Scientist: We need the two chains before we discuss any residue. The target is heat shock protein 15 from unclassified Gammaproteobacteria, possibly just one domain of it.
Target sequence: MDVRLDKWLWAARFYRTRQKAISAIKGGQVQVNGQRCKPSRALSVEDRIDLSIEKYPKTVLVRQLSIQRRSAQLAQNLFEETQESIKAREIMEREKTTKKDSYRQEARPTKKQRRQIVRFKDHNLI
The other chain is a three-helix minibinder, and this is the starting design.
Starting binder sequence: ETLEEEVIRLLRLIARFGKAGNNENAYYVGWWLDWRLRFALEDAKNSDAEDKERQEAIDETRGYLKVAEPTFNYFKEMAEIDAAIASGESPSQ

Predicted complex (target, then binder):
Amino acid sequence: MDVRLDKWLWAARFYRTRQKAISAIKGGQVQVNGQRCKPSRALSVEDRIDLSIEKYPKTVLVRQLSIQRRSAQLAQNLFEETQESIKAREIMEREKTTKKDSYRQEARPTKKQRRQIVRFKDHNLI
Amino acid sequence: ETLEEEVIRLLRLIARFGKAGNNENAYYVGWWLDWRLRFALEDAKNSDAEDKERQEAIDETRGYLKVAEPTFNYFKEMAEIDAAIASGESPSQ
């Protein structure tokens, strides 16, 4: 049975209604395996879903396919947040705390610095 | 903070972890940067700006991805190698 991305996102409780899930997918706030897709995309177990919920990054693996929206506790069985997502969030939260008192003046890069970013290899930063 | 400022800040953080030998944290920050840029690209595509301004934002963001994706992939490989060595398993390649 094909489980649509929009129904699955609603069933997993990432969105309160299916229509909100559809809007988020069409709005580019959802990617499957690194690519934008249609709300009707058929999901498979182990698909990777990248979400931008309220500008909060989260990546989850599909663990179970379901079109039934159950309790929040049961919905957690449908997915598993990836280690990358969890660890990156922890690092960013710690860096924000440190940055609060860490003084840094790179408010706006020059045009030349932008070119260096685009042409970046490992010369200036690694 | 502008997108450009965020990109520079995160690339410097990645470099700092890499120089410290912390390939795993460099990888995780690289993952975050790649994620942010992919979604910044979608935001740029969906903006209400005029066509010229929108296209410039798209092109700028794609430029950042061309830098960020190789950096992310490099530290992903380094972290996988480090993890395999630490566990005694063979690296995937």
How does it sit?

Colleague: Mostly through its second helix. There, binder Y28 and W31 lie against the target helix around E84, A88 and I91. W32 reaches P57, A88 and M92, W35 covers the strand residues D50, L51, S52 and P57, and F39 sits by the loop at G28 and Q29. Lower down, binder N46 hydrogen-bonds to the backbone of target G27. Binder helix 1 runs along I91, M92 and E95 and on to R114 and I117, while helix 3 adds Y64 and V67 near I117, V118 and F120. Keep in mind that the structures and the binding changes alike are a model's predictions; nobody has observed them.

Scientist: Take Y27H first. Y27 is on binder helix 2, where it packs on target E84 and hydrogen-bonds to it. What does histidine do?

Colleague: It is predicted to be neutral, so the starting design remains the incumbent. H27 hardly reaches E84, and small contacts to target R108 and I91 disappear elsewhere. Binder N46 does gain contact with target R36. The tyrosine's bond to E84 probably contributes little, perhaps because it lies at the edge.

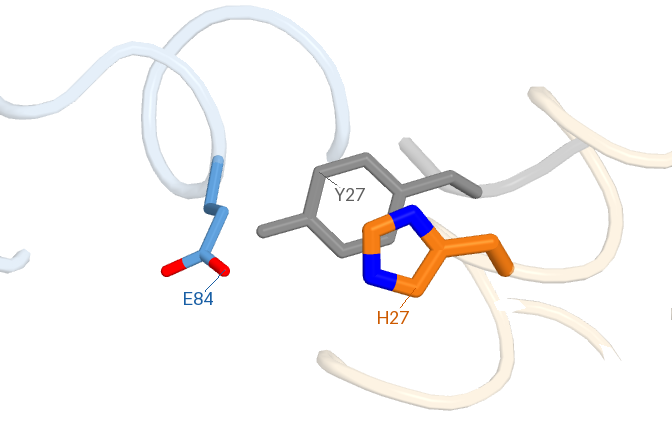
Y27H beside target E84, with the old side chain in gray, the new one in orange and the target in blue. Only one of the repeated predictions is pictured each time, with dashes for its possible hydrogen bonds; a bond that most other predictions lack is treated as absent in the text.

Scientist: The next design has two substitutions, N46Q and G63M. N46 bonds through its side chain to the backbone of target G27. G63, on helix 3, only comes near V118. Does the pair change anything?

Colleague: Predicted affinity is about the same, and the incumbent stays. Q46 loses the bond and makes only slight contact with target K26, G27, G28 and R36, and M63 finds no steady partner. Binder L11 gains I117, while E5 and V29 lose contacts. Glutamine has the same amide on a longer chain, which may fit less well by the glycines. With two substitutions together, neither one's effect can be isolated.

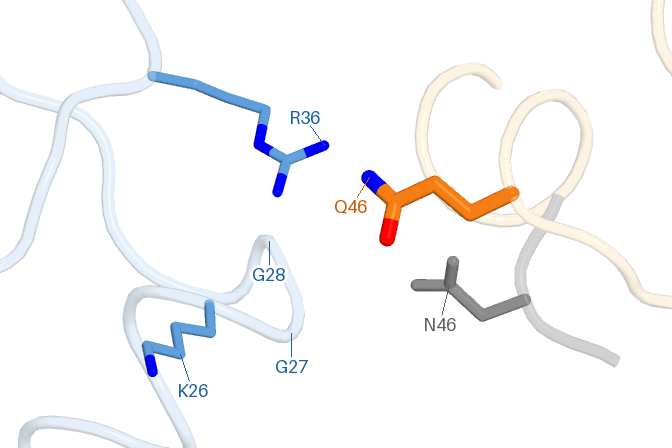
N46Q, with target K26, G27, G28 and R36 drawn.

Scientist: Now W32F, in the middle of helix 2. The tryptophan packs on target P57, A88 and M92. Is the smaller aromatic enough?

Colleague: The modelled interaction gets stronger, so W32F is carried forward as the new incumbent. F32 keeps P57 and M92 but gives up A88, and Y28 loses A88 too. N46 picks up target R36. A smaller ring may simply be easier to fit in this nonpolar patch, but the contacts alone don't account for the gain.

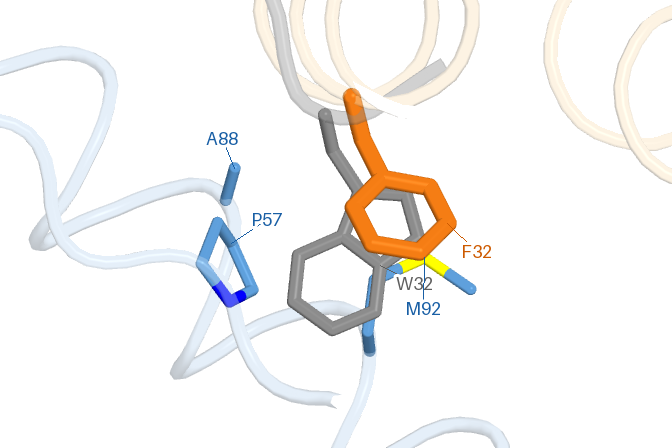
W32F, with target P57, A88 and M92 drawn.

Scientist: A15G is on helix 1, and A15 has no steady contact with the target. Does glycine matter there?

Colleague: It is predicted to be neutral, and the incumbent is unchanged. G15 touches nothing steadily either. Glycine usually makes a helix more flexible, but no cost shows here.

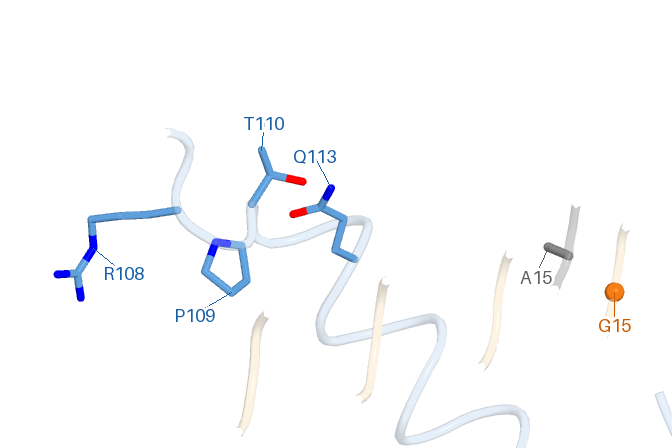
A15G, with target R108, P109, T110 and Q113 drawn.

Scientist: Another pair: W35G and T71I. W35 is on helix 2, packed on target D50, S52, Y56 and P57. T71 is on helix 3 and touches nothing steadily. What happens when both change?

Colleague: Predicted affinity is much higher, and the pair becomes the incumbent. The binder shifts on the target. G35 is left with only a slight touch on P57, while I71 now packs on F120. F32 gains Y56 and A88, and Y28 regains A88. In exchange, W31 loses T59, F39 loses Q31 and N46 loses target R36. Removing the bulky indole may let helix 2 settle differently, and isoleucine offers F120 a nonpolar partner, but nothing here separates the two contributions.

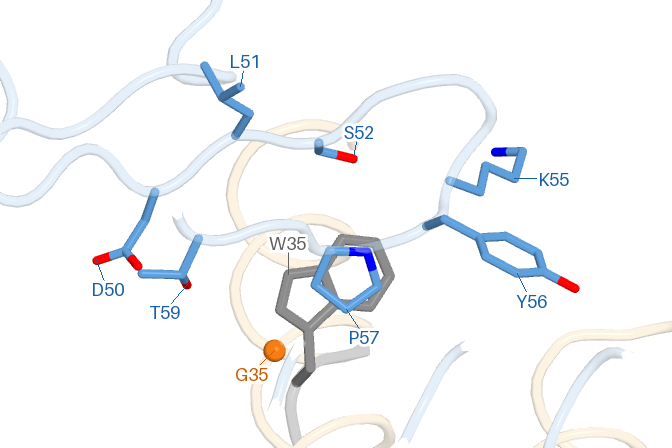
W35G, with target D50, L51, S52, K55, Y56, P57 and T59 drawn.

Scientist: From that incumbent, L11M. L11 is on helix 1 and packs on target I117 and F120. Can methionine replace it?

Colleague: As far as the prediction goes, yes: the change is neutral, and the incumbent stays. Oddly, M11 keeps no steady contact with the target. Both side chains are nonpolar, but the leucine's contacts seem to be worth little on their own.

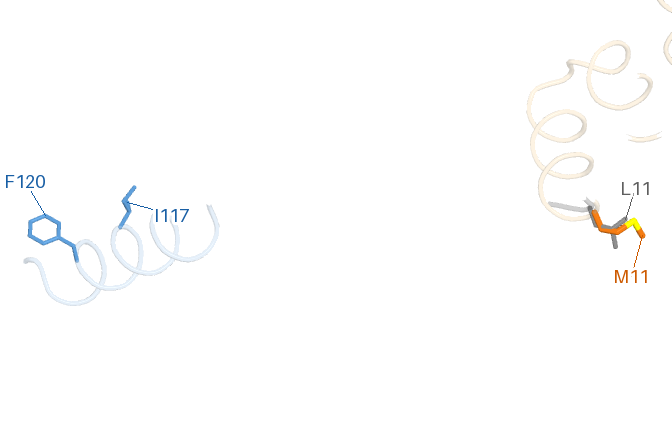
L11M, with target I117 and F120 drawn.

Scientist: F32W puts tryptophan back at position 32. In the shifted pose, F32 packs on target Y56, P57, A88 and M92. Does the larger ring behave differently now?

Colleague: Hardly. Predicted affinity is level with the incumbent, which is kept. W32 holds all four contacts and adds target R89, and binder R36 now packs on Y56. Either aromatic seems to suit this nonpolar surface once position 35 is glycine and 71 is isoleucine, so the benefit of phenylalanine seen earlier may depend on its surroundings.

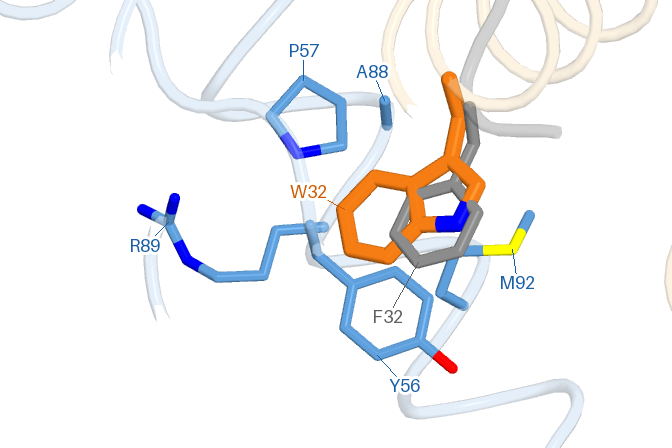
F32W, with target Y56, P57, A88, R89 and M92 drawn.

Scientist: D43N, also on helix 2, removes a negative charge. D43 hydrogen-bonds to target Q29. Is the charge needed?

Colleague: Apparently not. The substitution is predicted to be neutral, and the incumbent stands. N43 still hydrogen-bonds to Q29. Binder I8 also gains P109, and N46 gains a hydrogen bond to target R36. Q29 is uncharged, so a neutral polar partner plausibly serves as well as an acidic one.

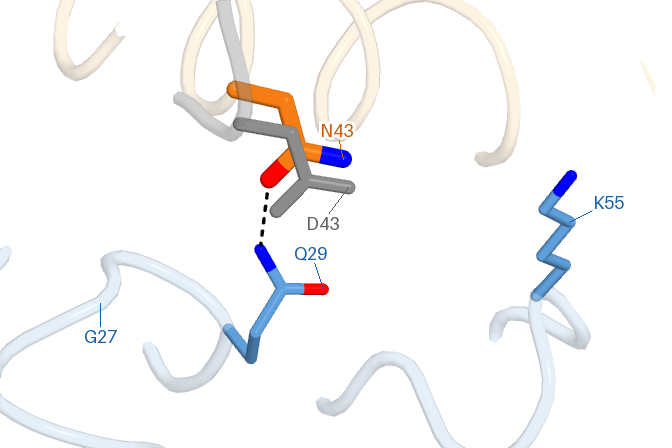
D43N, with target G27, Q29 and K55 drawn.

Scientist: N25H, near the start of helix 2. N25 packs on target I91. Does a ring there change the picture?

Colleague: Not in binding terms: predicted affinity holds steady, and the incumbent remains. H25 still packs on I91, though V29 loses its contacts with I91 and M92. The histidine's larger surface may make up for that loss, but the contacts don't settle it.

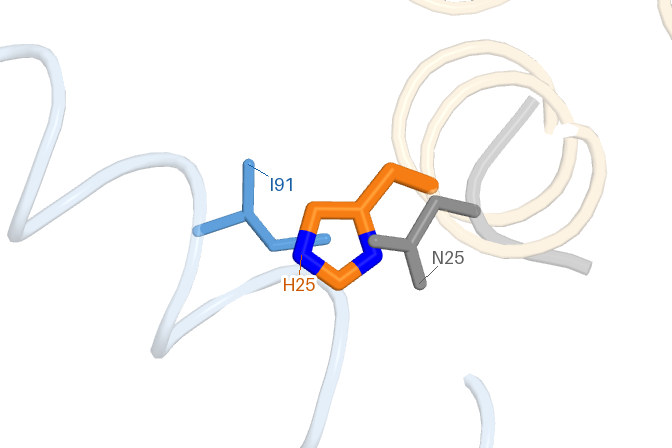
N25H, with target I91 drawn.

Scientist: The next design combines V29T and F32N. V29 packs on target I91 and M92, and F32 on Y56, P57, A88 and M92. Both become polar. What follows?

Colleague: The modelled interaction gets far weaker, so the incumbent stays. T29 makes only slight contact with I91 and M92. N32 keeps Y56 and A88, and its side chain hydrogen-bonds to the backbone of A88, but P57 and M92 are lost and the binder shifts. The likely reason is that polar groups are a poor match for a nonpolar patch. The two substitutions came together, so the damage can't be assigned to either.

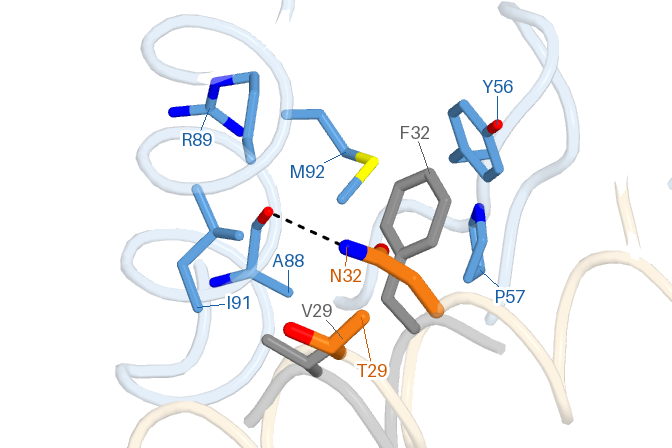
F32N and V29T, with target Y56, P57, A88, R89, I91 and M92 drawn.

Scientist: L13Y is on helix 1, where L13 packs on target E95. Could tyrosine cover more of that surface?

Colleague: It is predicted to be strongly deleterious, and the incumbent is kept. The model can't place this design on the target with any confidence, so there are no contacts to interpret. Tyrosine is much bulkier than leucine, and crowding is a reasonable guess, though no more than that.

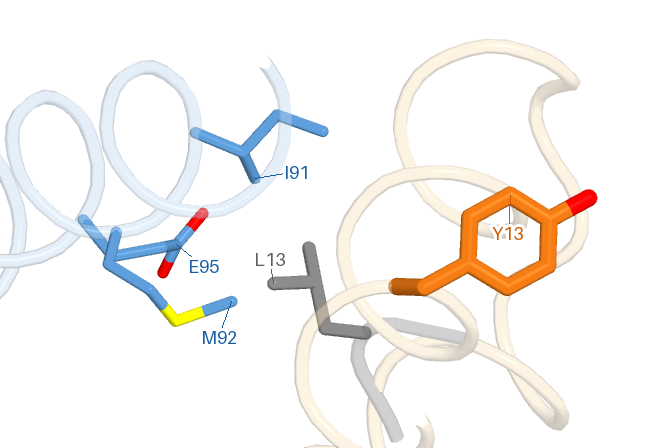
L13Y laid onto the earlier design's pose, with target I91, M92 and E95 drawn.

Scientist: K19Y, further along helix 1. K19 has no steady contact with the target. Does an aromatic there find one?

Colleague: No. Y19 touches nothing steadily, and predicted affinity is unchanged, so the incumbent stays. The pose does shift, and E42 loses its packing on target G28. A side chain that stays clear of the target would be expected to have little direct effect.

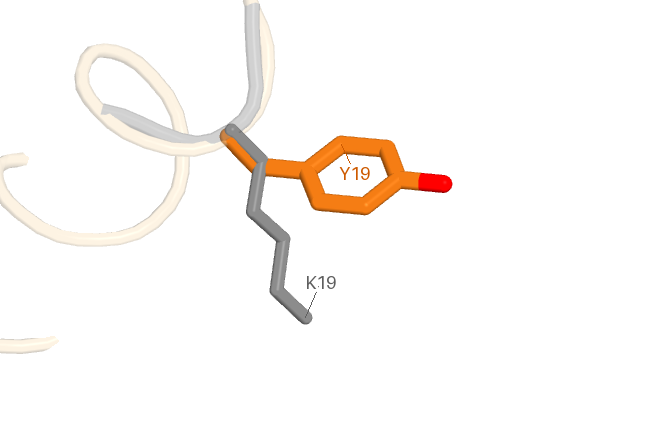
K19Y, with the old binder laid onto the new pose; no target residue is close enough to be drawn.

Scientist: F39S replaces a large aromatic on helix 2. F39 packs on target Q29, D50, L51, S52 and P57. What does serine leave?

Colleague: Enough, it seems. The substitution is predicted to be neutral, and the incumbent remains. The binder shifts, and S39 hydrogen-bonds through its side chain to Q29 and S52, while its own backbone bonds to Q29 as well. New polar links to polar residues may offset the lost packing.

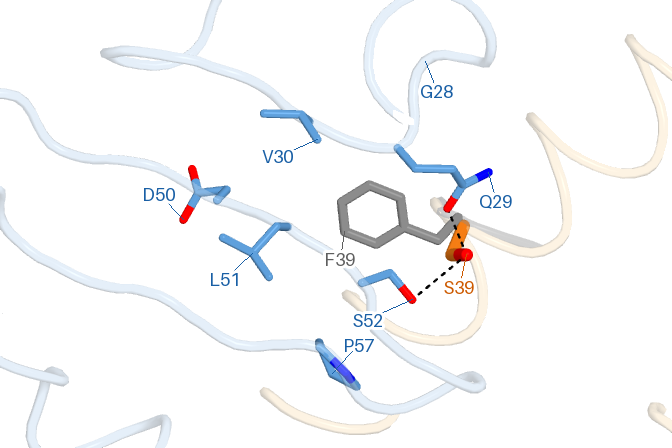
F39S, with target G28, Q29, V30, D50, L51, S52 and P57 drawn.

Scientist: L10R puts a positive charge on helix 1. L10 packs on target M92, with E95 nearby. Does the charge pay off?

Colleague: It finds a partner but brings no predicted gain, so the incumbent stays. R10 still packs on M92 and forms a salt bridge with E95, and binder R9 forms one with E95 too. Opposite charges explain the new bridges. The contacts don't show why they fail to help.

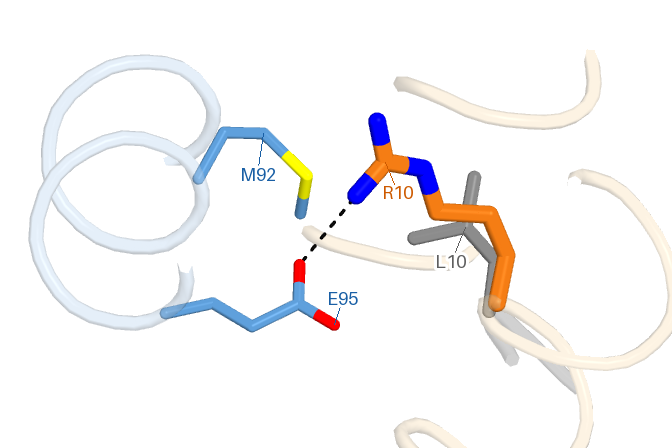
L10R, with target M92 and E95 drawn.

Scientist: Back to position 13 with L13S. The leucine packs on target E95. What if the side chain gets smaller and polar?

Colleague: That is predicted to be neutral, and the incumbent is kept. S13 only grazes E95. Leucine's packing there seems expendable, then, which suggests that tyrosine's trouble comes from its bulk and not from losing the leucine.

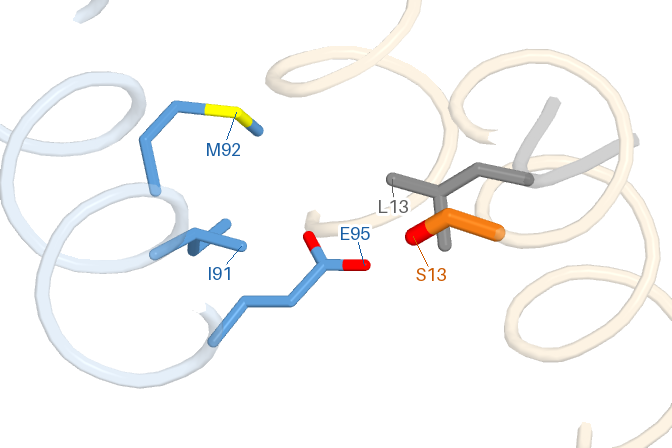
L13S, with target I91, M92 and E95 drawn.

Scientist: E42M, low on helix 2. E42 packs on target G28 and forms a salt bridge with target R36. What does losing the charge cost?

Colleague: Nothing noticeable: the modelled interaction is about as strong as before, and the incumbent holds. The binder shifts, and M42 packs on both G28 and R36. Methionine's long nonpolar chain may replace the salt bridge with packing.

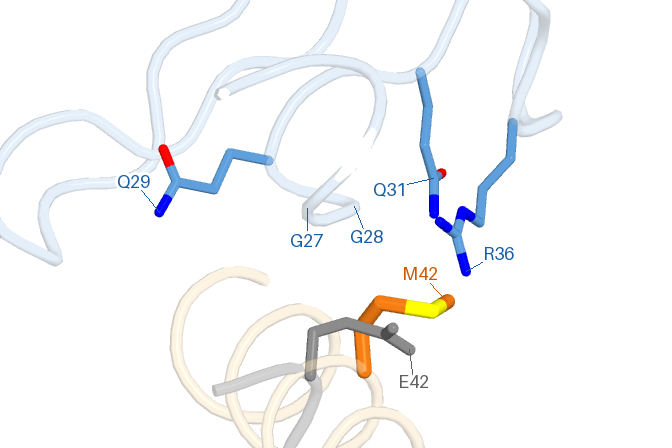
E42M, with target G27, G28, Q29, Q31 and R36 drawn.

Scientist: F39I returns to position 39. The incumbent's phenylalanine packs on target Q29, D50, L51, S52 and P57. Is isoleucine a fair stand-in?

Colleague: No, predicted affinity is lower, and the incumbent stays. With a shifted pose, I39 packs on S52, K55, Y56 and P57 but loses Q29, D50 and L51. D43 also loses its hydrogen bond to Q29, although binder R36 moves away from the like charge of K55. Isoleucine can't form the side-chain hydrogen bonds that serine makes, so a weaker hold on Q29 may be the difference.

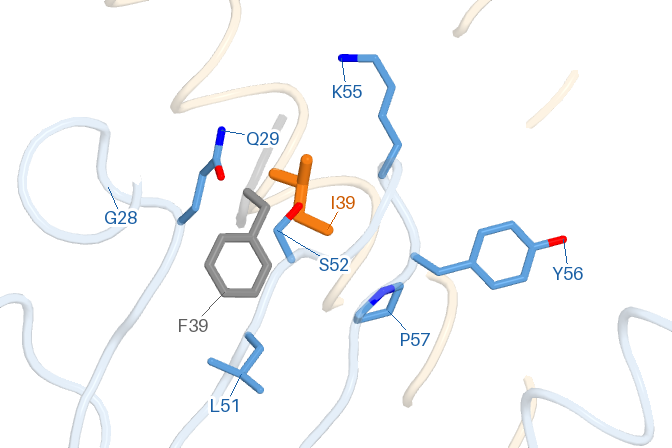
F39I, with target G28, Q29, L51, S52, K55, Y56 and P57 drawn.

Scientist: E42N keeps position 42 polar but uncharged. Again, the glutamate packs on target G28 and pairs with target R36. How does asparagine do?

Colleague: It is predicted to be neutral, and the incumbent is unchanged. N42 packs on G28 and hydrogen-bonds to target R36 and to the backbone of G27 and G28. Meanwhile N46 loses its own bond to G27, and F39 loses P57. One polar contact may be standing in for another.

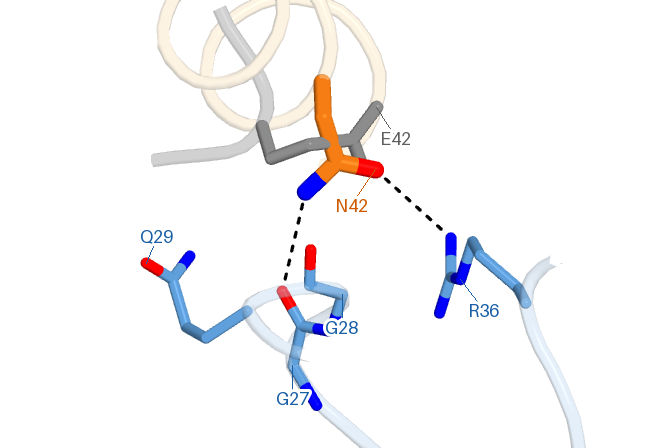
E42N, with target G27, G28, Q29 and R36 drawn.

Scientist: And N46D, a single change at position 46. N46 hydrogen-bonds to the backbone of target G27. What does an acid do there?

Colleague: It changes partner, and predicted affinity stays level, so the incumbent is kept. D46 forms a salt bridge with target R36 in place of the G27 bond, and E42 loses its packing on G28. The attraction of opposite charges probably compensates for what is lost.

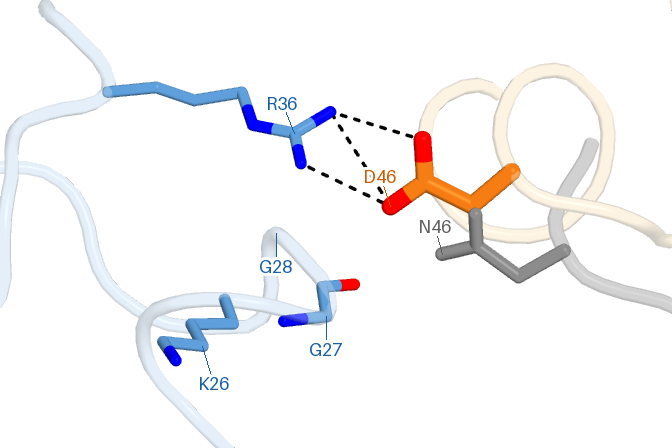
N46D, with target K26, G27, G28 and R36 drawn.

Scientist: So which design is the overall best?

Colleague: The incumbent carrying W32F, W35G and T71I. Its predicted affinity is much higher than the starting design's, and the model is confident of its interface.
Final binder sequence: ETLEEEVIRLLRLIARFGKAGNNENAYYVGWFLDGRLRFALEDAKNSDAEDKERQEAIDETRGYLKVAEPIFNYFKEMAEIDAAIASGESPSQ

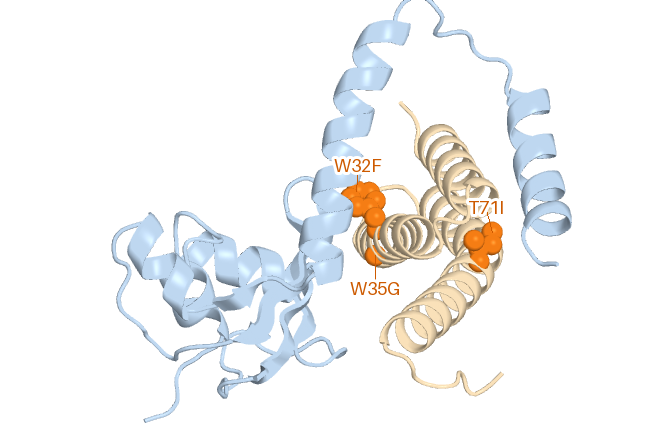
The whole final complex, target pale blue and binder pale orange, with the side chains that differ from the start as orange spheres.

Scientist: What does this target want from a binder, then?

Colleague: The predictions favor a nonpolar, largely aromatic face on binder helix 2 against target Y56, P57, A88, I91 and M92. Y28, V29, W31 and F32 supply it, although Y28 and W31 are never varied. At 32, keep an aromatic: phenylalanine is better in the starting background, and tryptophan is equal later. Avoid making 29 and 32 polar together; which one does the harm is unknown.

At 35 and 71, the predictions favor glycine with isoleucine, as a pair whose shares remain unresolved. At 39, phenylalanine or serine is acceptable and isoleucine is worse, so holding on to Q29 looks more useful than generic greasiness. At 13, leucine or serine will do, but tyrosine should be avoided.

Around target G27, Q29 and R36, the choice is wide. Position 43 accepts aspartate or asparagine, 46 asparagine or aspartate, and 42 glutamate, asparagine or methionine. An extra salt bridge, such as the one R10 makes with E95, isn't predicted to add affinity by itself. The best guide is to protect the nonpolar centre, avoid bulk at 13, and treat the polar rim as adjustable.